# Mutating a nanobody against a bacterial nucleotidyl transferase domain

Our target was a bacterial polymerase nucleotidyl transferase domain-containing protein.

Target sequence: MIMLIEKNKTHLEELCKKYHVQKLELFGSAVTNNFDPANSDLDFLVQFQPLNQGELFAFYFDFLNDLRSLFGLKIDLITLESVNNPHLKIAIAPQRKTLYAA

Starting nanobody, numbered sequentially rather than by an antibody scheme: QVKLEESGGGLVQAGGSLRLSCAASERISSNYYDAWFRQAPGAEREFVAVISWSDGDTYYADSVKGRFTISRDNAKVTVYLQMNNLKREDTAVYFCAVLIKENYGGLFRFEPYWGQGTQVTVSS

In silico complex, binder last:
Amino acid sequence: MIMLIEKNKTHLEELCKKYHVQKLELFGSAVTNNFDPANSDLDFLVQFQPLNQGELFAFYFDFLNDLRSLFGLKIDLITLESVNNPHLKIAIAPQRKTLYAA
Amino acid sequence: QVKLEESGGGLVQAGGSLRLSCAASERISSNYYDAWFRQAPGAEREFVAVISWSDGDTYYADSVKGRFTISRDNAKVTVYLQMNNLKREDTAVYFCAVLIKENYGGLFRFEPYWGQGTQVTVSS
């Protein structure tokens, strides 16, 4: 799992810059060492830099499509509703690894 | 499950107009968005416009703002895309979609359901 991410790290960083990503985290089976490439999604949590509403829809789907192309795997992409709460906890993903921070 | 069918595509001269329609096979009772995407030859599918089921708010890609209008007729379960002042770069296969918004306590993702696509070709 880590080798697939490291192999594509430069391209991943280029995509994050292209779509104004503030922070990108990996979670799920890819982080917990239970990853099965044939049956597992890559699970990402993305935080975008401030975008207007039209930009959010466009960048979400364009980033999702480019991640699918980059990794050749099923991608599950989750983002923030617009949260100013520093105590937000992601109940479904207690273990996360930061892949990119602007 | 829900099936989406686009119509209204065709060949049009630059500066012209077309109206696309997307008919759904059944009503969706959950909170969702109706959207249009497009895919030009050799490119990835890109967002065009979206309308929210709950409040009718609309959002557009910058490239189409002021030229395209998304609307819906809830009685017929039909979504429209009015495309005015068409340009050659608008040439693409246009897809309608239903986007189900899944919320997780301040987080969300979209689950899309796609139509088959309708070709729009804008000539000089």
């Amino acid at each position: 799992m880590i080798m697939l991410i490291e192999k594509n790290k430069t391209h991943l960083e280029e995509l994050c810059k292209k779509y104004h990503v503030q922070k990108l985290e990996l979670f799920g089976s890819a982080v917990t060492n239970n990853f099965d490439p044939a049956n597992s999604d890559l699970d990402f949590l993305v935080q975008f830099q401030p975008l207007n509403q039209g930009e959010l829809f466009a960048f979400y789907f364009d980033f999702l499509n480019d991640l699918r192309s980059l990794f050749g795997l099923k991608i599950d992409l989750i983002t923030l509703e617009s949260v100013n709460n520093p105590h937000l906890k992601i109940a479904i993903a207690p273990q996360r690894k930061t892949l990119y921070a602007a | 499950q829900v099936k989406l069918e686009e119509s209204g595509g065709g060949l049009v001269q630059a500066g012209g107009s077309l109206r696309l329609s997307c008919a759904a096979s059944e009503r969706i009772s959950s909170n969702y968005y109706d959207a249009w995407f497009r895919q030009a030859p050799g490119a990835e599918r890109e967002f065009v416009a979206v309308i929210s089921w709950s409040d009718g708010d609309t959002y557009y890609a910058d490239s189409v703002k002021g030229r395209f209008t998304i609307s819906r007729d809830n009685a017929k379960v039909t979504v429209y895309l009015q495309m005015n002042n068409l340009k050659r770069e608008d040439t693409a296969v246009y897809f309608c979609a239903v986007l189900i918004k899944e919320n997780y306590g301040g987080l969300f993702r979209f689950e899309p359901y796609w139509g088959q696509g309708t070709q729009v070709t804008v000539s000089s």

Every structure and binding outcome here came from computer prediction, not laboratory measurement.

## 1. Val50→Asn, Tyr59→His and Leu99→Arg

What these three mutations did to predicted binding was reduce it sharply, relative to the parent, our name for the best design so far. In the starting binder, all three residues lay against a helical stretch of the target: Val50 of CDR2 on Phe57, Tyr59 of CDR2 on Gln53 and Gly54, and Leu99 of CDR3 on Phe61.

The variant could not be placed reliably on the target. Polar or charged groups were plausibly poor partners for those phenylalanines, but we could not single out one mutation.

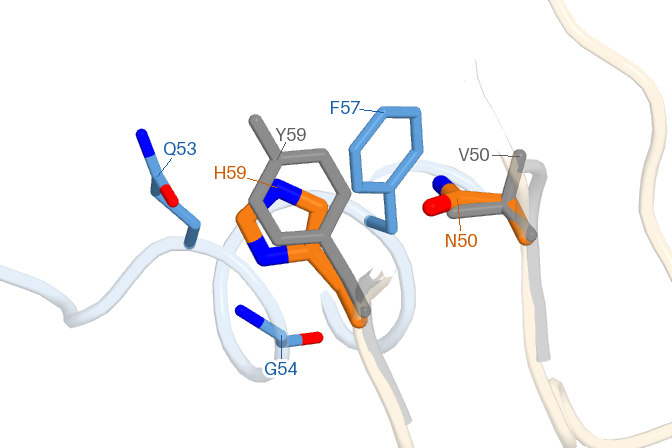
Tyr59→His and Val50→Asn laid onto the parent's pose, with old side chains gray, new ones orange, and target Gln53, Gly54 and Phe57 blue. These views use one predicted model apiece and draw its polar contacts as dashes; some don't hold up in repeat predictions, and the text doesn't count them.

## 2. Tyr59→Met, Leu107→Ile and Phe110→Leu

The likely effect of this combination, according to the prediction, was much weaker binding. In the parent's CDR3, Leu107 nestled among target Leu45, Ile78, Leu80 and Ile90, while Phe110 met the target's aromatic cluster of Phe57, Tyr60 and Phe61.

No trustworthy arrangement emerged for the variant. Notice that every replacement was hydrophobic, yet two rings disappeared and a branch moved. That suggested the surface was sensitive to shape as well as greasiness.

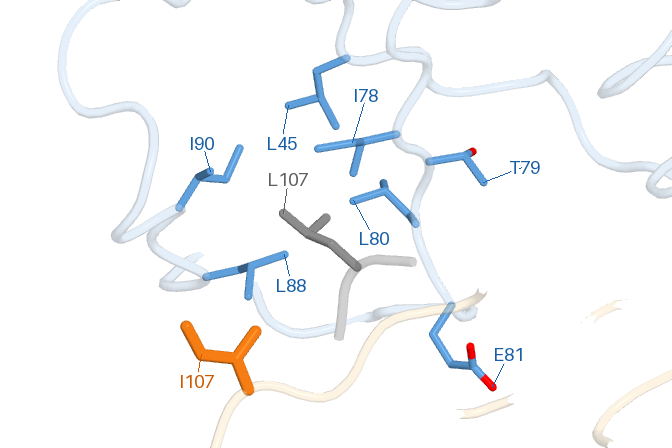
Leu107→Ile laid onto the parent's pose, near target Leu45, Ile78, Leu80 and Ile90.

## 3. Pro112→Glu

Once the binder acquired Pro112→Glu, the complex was predicted to be far more stable. The proline, in CDR3, had made no lasting contact with the target. Glutamate rested against target Phe61 and formed a salt bridge with target Arg68.

You can see why that might suit the site: glutamate offers methylene groups to a ring and a negative tip to an arginine. Elsewhere, binder Leu107 picked up target Ile92, and binder Phe110 lost a backbone hydrogen bond to target Tyr60. This design became the parent.

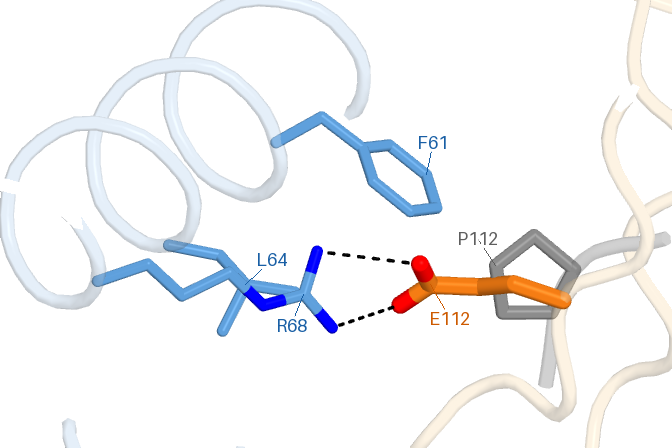
Pro112→Glu beside target Phe61, Leu64 and Arg68.

## 4. Leu99→Ile

Predicted binding by the Leu99→Ile variant trailed far behind that of the parent. Leucine had touched target Phe61. Isoleucine touched both Phe57 and Phe61, and binder Phe110 regained its backbone hydrogen bond to target Tyr60.

So the contacts did not explain the loss. Perhaps branching next to the backbone fitted poorly at the base of CDR3. Leucine stayed.

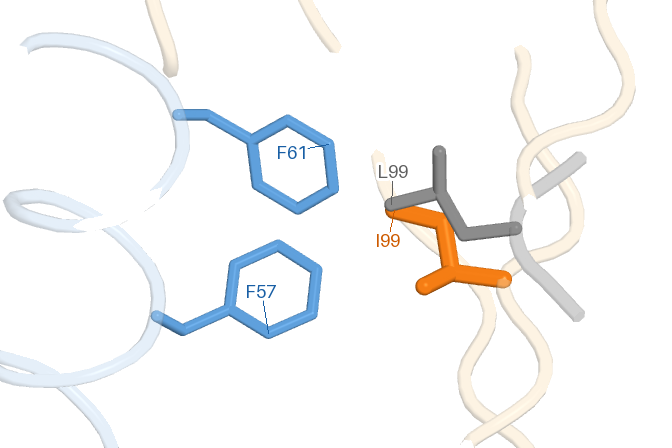
Leu99→Ile beside target Phe57 and Phe61.

## 5. Tyr33→Ile

Tyr33→Ile against the parent gave a large predicted advantage to the parent. Either side chain at this CDR1 position leaned on target Phe57, but contacts shifted elsewhere. The binder's framework Arg45 lost its backbone hydrogen bond to target Asn65, and binder Tyr59 traded target Gln53 for Glu55.

One reading is that the broad tyrosine ring seated the nanobody on the helix in a way that isoleucine could not.

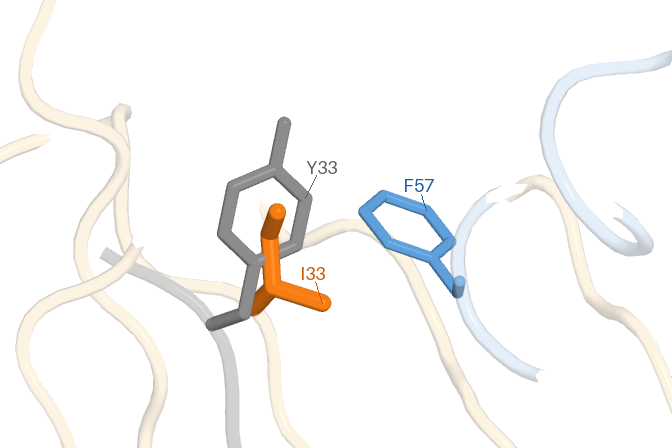
Tyr33→Ile beside target Phe57.

## 6. Tyr59→Gln, Arg109→Ile and Phe110→Val

What this trio did to modelled binding was cut it severely. In the parent, Tyr59 covered target Gln53, Gly54 and Phe57, and Phe110 occupied the aromatic cluster. Its CDR3 neighbour Arg109 lay along target Ile78 and formed a salt bridge with target Asp76.

The variant had no dependable bound structure. Removing two rings and a charge pair together probably cost too much, although their separate shares remained unknown.

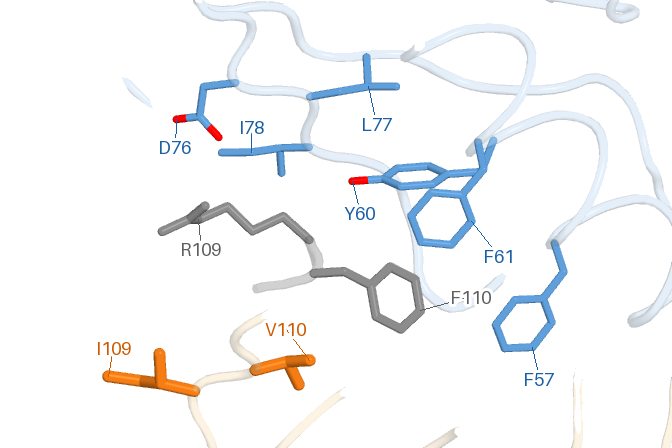
Phe110→Val and Arg109→Ile laid onto the parent's pose, near target Phe57, Tyr60, Phe61, Asp76 and Ile78.

## 7. Ile100→Val

The expected effect of Ile100→Val was binding neither stronger nor weaker than the parent's. Neither residue at this CDR3 position kept in contact with the target, so trimming a carbon presumably left the interface alone. Compare its neighbour, position 99, which faced the target and where an equally modest change had been costly. The parent kept isoleucine.

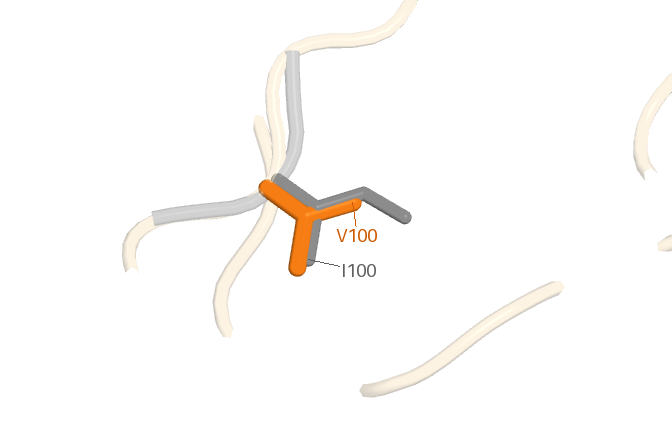
Ile100→Val, with no target residue close enough to be drawn.

## 8. Tyr104→Trp

With Tyr104→Trp in the binder, the complex was computed to be about as stable as before. The CDR3 tyrosine had only grazed target Ile78, whereas the larger tryptophan settled against it. Binder Leu107 and Arg109 already touched that isoleucine, so further cover may have added little. The parent was unchanged.

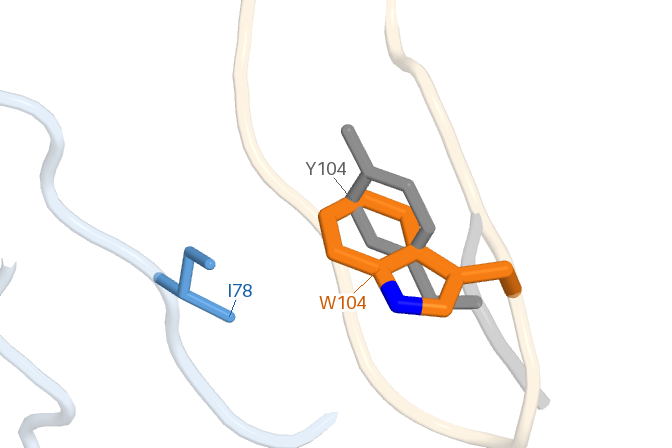
Tyr104→Trp beside target Ile78.

## 9. Val50→Ile, Leu99→Ser and Gly106→Ile

Modelled binding by this variant fell far short of the parent's. Binder Val50 and Leu99 had rested on target Phe57 and Phe61 respectively, while Gly106 in CDR3 shared a backbone-to-backbone hydrogen bond with target Glu81.

Without a credible placement for the variant, we could only infer causes. Serine would have removed hydrophobic cover, and the isoleucines could have crowded the helix or restricted a backbone that relied on glycine's flexibility.

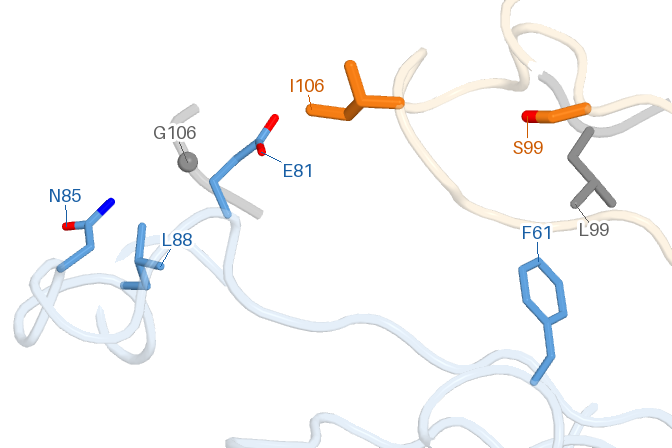
Gly106→Ile and Leu99→Ser laid onto the parent's pose, near target Phe61, Glu81, Asn85 and Leu88.

## 10. Glu102→Leu, Asn103→Ser and Tyr104→Trp

Between this CDR3 variant and the parent, the predicted advantage went to the variant. Binder Asn103 had merely brushed target Glu81, but Ser103 formed a hydrogen bond to it. Trp104 again lay on target Ile78, and position 102 had no consistent target contact before or after.

A small hydroxyl is a natural partner for a carboxylate, and tryptophan alone had changed little, so serine was a tempting explanation. Still, losing the negative charge at 102, or the combination itself, could have mattered. All three mutations were carried into the new parent.

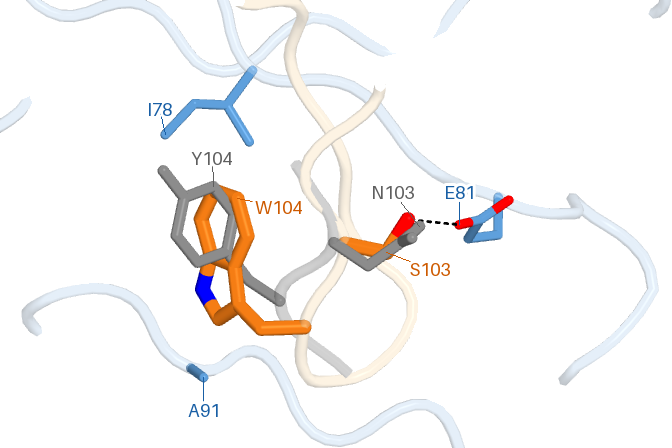
Tyr104→Trp and Asn103→Ser near target Ile78, Glu81 and Ala91.

## 11. Lys101→Asn

What Lys101→Asn did to predicted binding was weaken it greatly. This CDR3 lysine had formed a salt bridge with target Glu81, and the shorter, neutral asparagine found no steady partner. Binder Tyr59 also came off target Phe57.

A potentially repulsive approach between binder Glu46 and target Asp62 disappeared, evidently without compensating. The simplest inference was that Glu81 needed a positive partner with reach, even with binder Ser103 present.

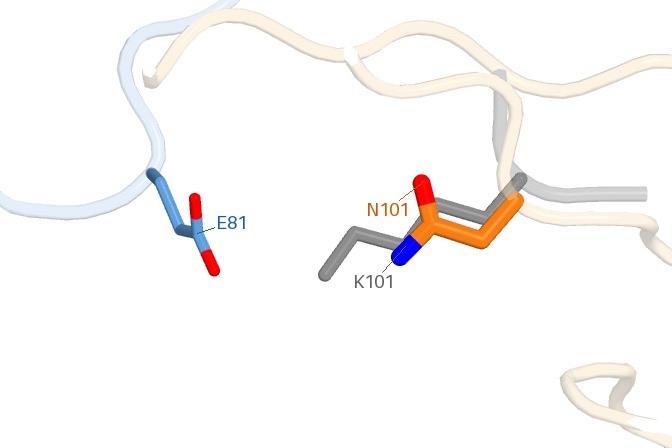
Lys101→Asn beside target Glu81.

## 12. Leu99→Arg, Gly105→Thr and Phe108→Trp

The computed effect of these CDR3 mutations was much weaker binding. In the parent, Leu99 touched target Phe61, and Gly105 skimmed target Leu88 and Lys89. Phe108 paired its backbone with target Thr79, in a strand, and lay across Thr79, Leu80 and Glu81.

The variant's position on the target was uncertain. Both designs containing Arg99 had fared badly, consistent with charge being unwelcome there, but neither tested it alone.

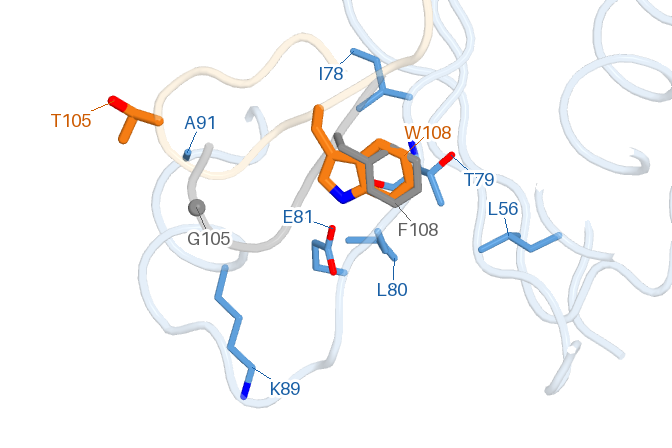
Phe108→Trp and Gly105→Thr near target Leu56, Thr79, Leu80, Glu81 and Lys89.

## 13. Glu112→Gln

When the binder took on Glu112→Gln, the modelled complex became less stable. Glutamine preserved the contact with target Phe61 but lost the salt bridge to target Arg68.

This was an especially clean comparison, because the two side chains are nearly the same size and shape. It suggested that the negative charge itself contributed to glutamate's benefit. Glutamate stayed.

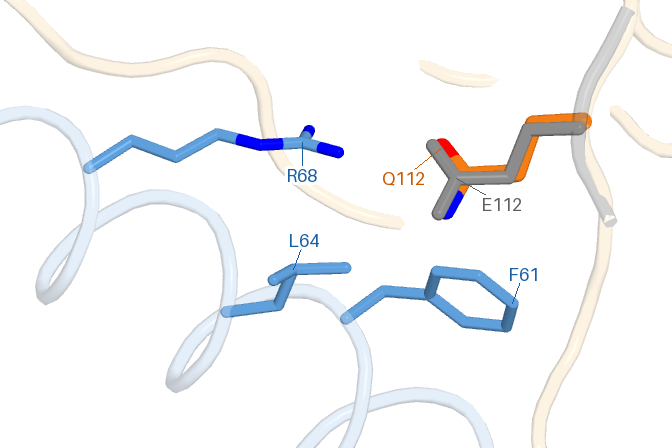
Glu112→Gln beside target Phe61, Leu64 and Arg68.

## 14. Tyr59→Trp, Leu107→Phe and Phe108→Leu

Predicted binding by this variant lagged far behind the parent's. Binder Trp59 kept target Gln53 and Gly54 but lost Phe57. Phe107 reached target Leu45 and Leu88 while giving up Ile90. Leu108 retained the backbone bond to target Thr79 but no longer touched Leu80, and the binder's framework Glu44 stopped packing against target Ser69.

As in design 2, reshaping hydrophobic side chains appeared to spoil the fit, though no individual mutation could be blamed.

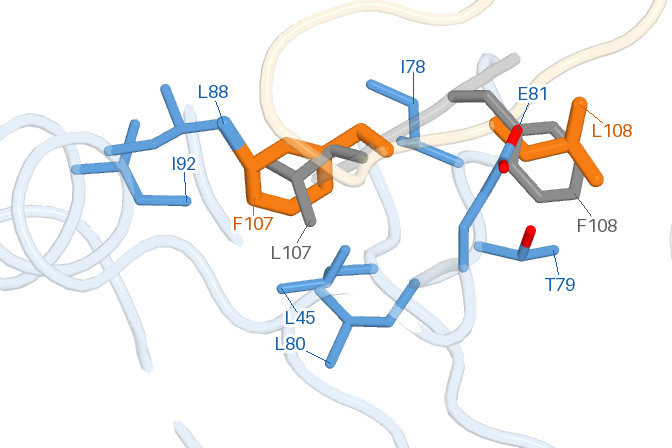
Leu107→Phe and Phe108→Leu near target Leu45, Ile78, Thr79, Leu80, Leu88 and Ile92.

## 15. Tyr59→Leu

Setting Tyr59→Leu against the parent, the prediction favored the parent. Leucine still met target Gly54 and Phe57 but missed Gln53. In the binder's framework, Glu44 lost its packing with target Ser69, and Glu46 moved away from the like-charged target Asp62.

Tyrosine's long, flat side chain probably spanned this part of the helix better, where glycine leaves room for a ring.

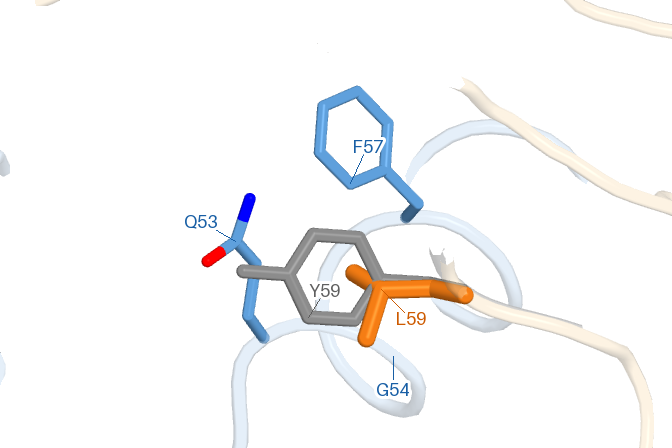
Tyr59→Leu beside target Gln53, Gly54 and Phe57.

## 16. Lys101→Asn, Gly105→Trp and Phe108→Tyr

The expected effect of this set was far weaker binding. New contacts did appear: binder Trp105 met target Leu88, Tyr108 touched target Leu56 and hydrogen-bonded to Glu81, and binder Leu99 reached target Phe57. But the salt bridge from position 101 was gone, as were the framework contacts of binder Glu44, Arg45 and Glu46 that involved packing on target Ser69, bonding to Asn65 and sitting near Asp62.

Lys101→Asn alone had already caused a large predicted loss in this parent, and the added mutations did not rescue it.

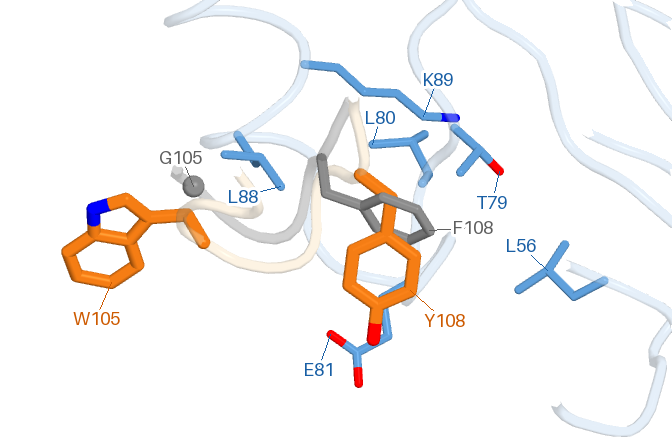
Phe108→Tyr and Gly105→Trp near target Leu56, Thr79, Glu81 and Leu88.

## What the predictions favored

The best design overall was design 10, carrying Glu102→Leu, Asn103→Ser, Tyr104→Trp and Pro112→Glu. It was predicted to bind far better than the starting nanobody, with moderate confidence in the modelled interface.

Final sequence: QVKLEESGGGLVQAGGSLRLSCAASERISSNYYDAWFRQAPGAEREFVAVISWSDGDTYYADSVKGRFTISRDNAKVTVYLQMNNLKREDTAVYFCAVLIKLSWGGLFRFEEYWGQGTQVTVSS

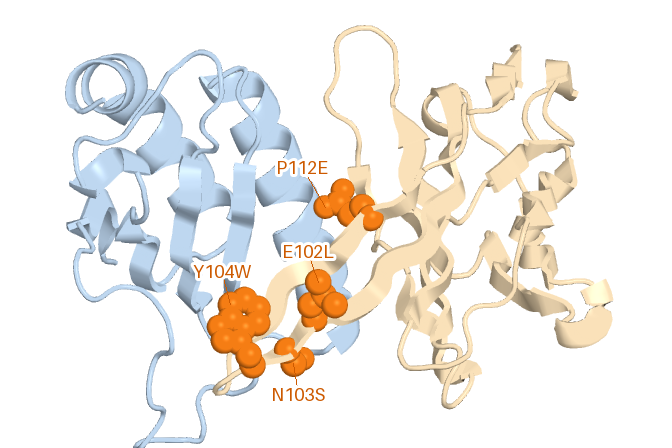
The whole final complex, with the target pale blue, the binder pale orange, and side chains that differ from the start as orange spheres.

So what did this target want? Around its helical Phe57 and Phe61, the predictions favored a closely fitted hydrophobic face on the binder: aromatic Tyr33, Tyr59 and Phe110, aliphatic Val50 and Leu99, and the untested framework residues Phe37 and Phe47. Single mutations supported the tyrosines and Leu99 most directly. Along the target's strand and adjoining loop, they favored keeping binder Gly106, Leu107, Phe108 and Arg109 for backbone pairing and packing, although these were only ever changed in combinations.

They also favored complementary polar partners: a negative glutamate at binder 112 for target Arg68, a long, positive lysine at 101 for target Glu81, and possibly a small hydrogen-bond donor at 103. Binder positions 100, 102 and 104 tolerated the changes tried.

The things to avoid, on these predictions, were neutralizing those salt bridges, replacing the tyrosines at 33 and 59 with aliphatic residues, and probably putting polar groups against the target's phenylalanines. Even swapping leucine for isoleucine could be costly on that face, and extra contacts alone were no assurance of stronger predicted binding.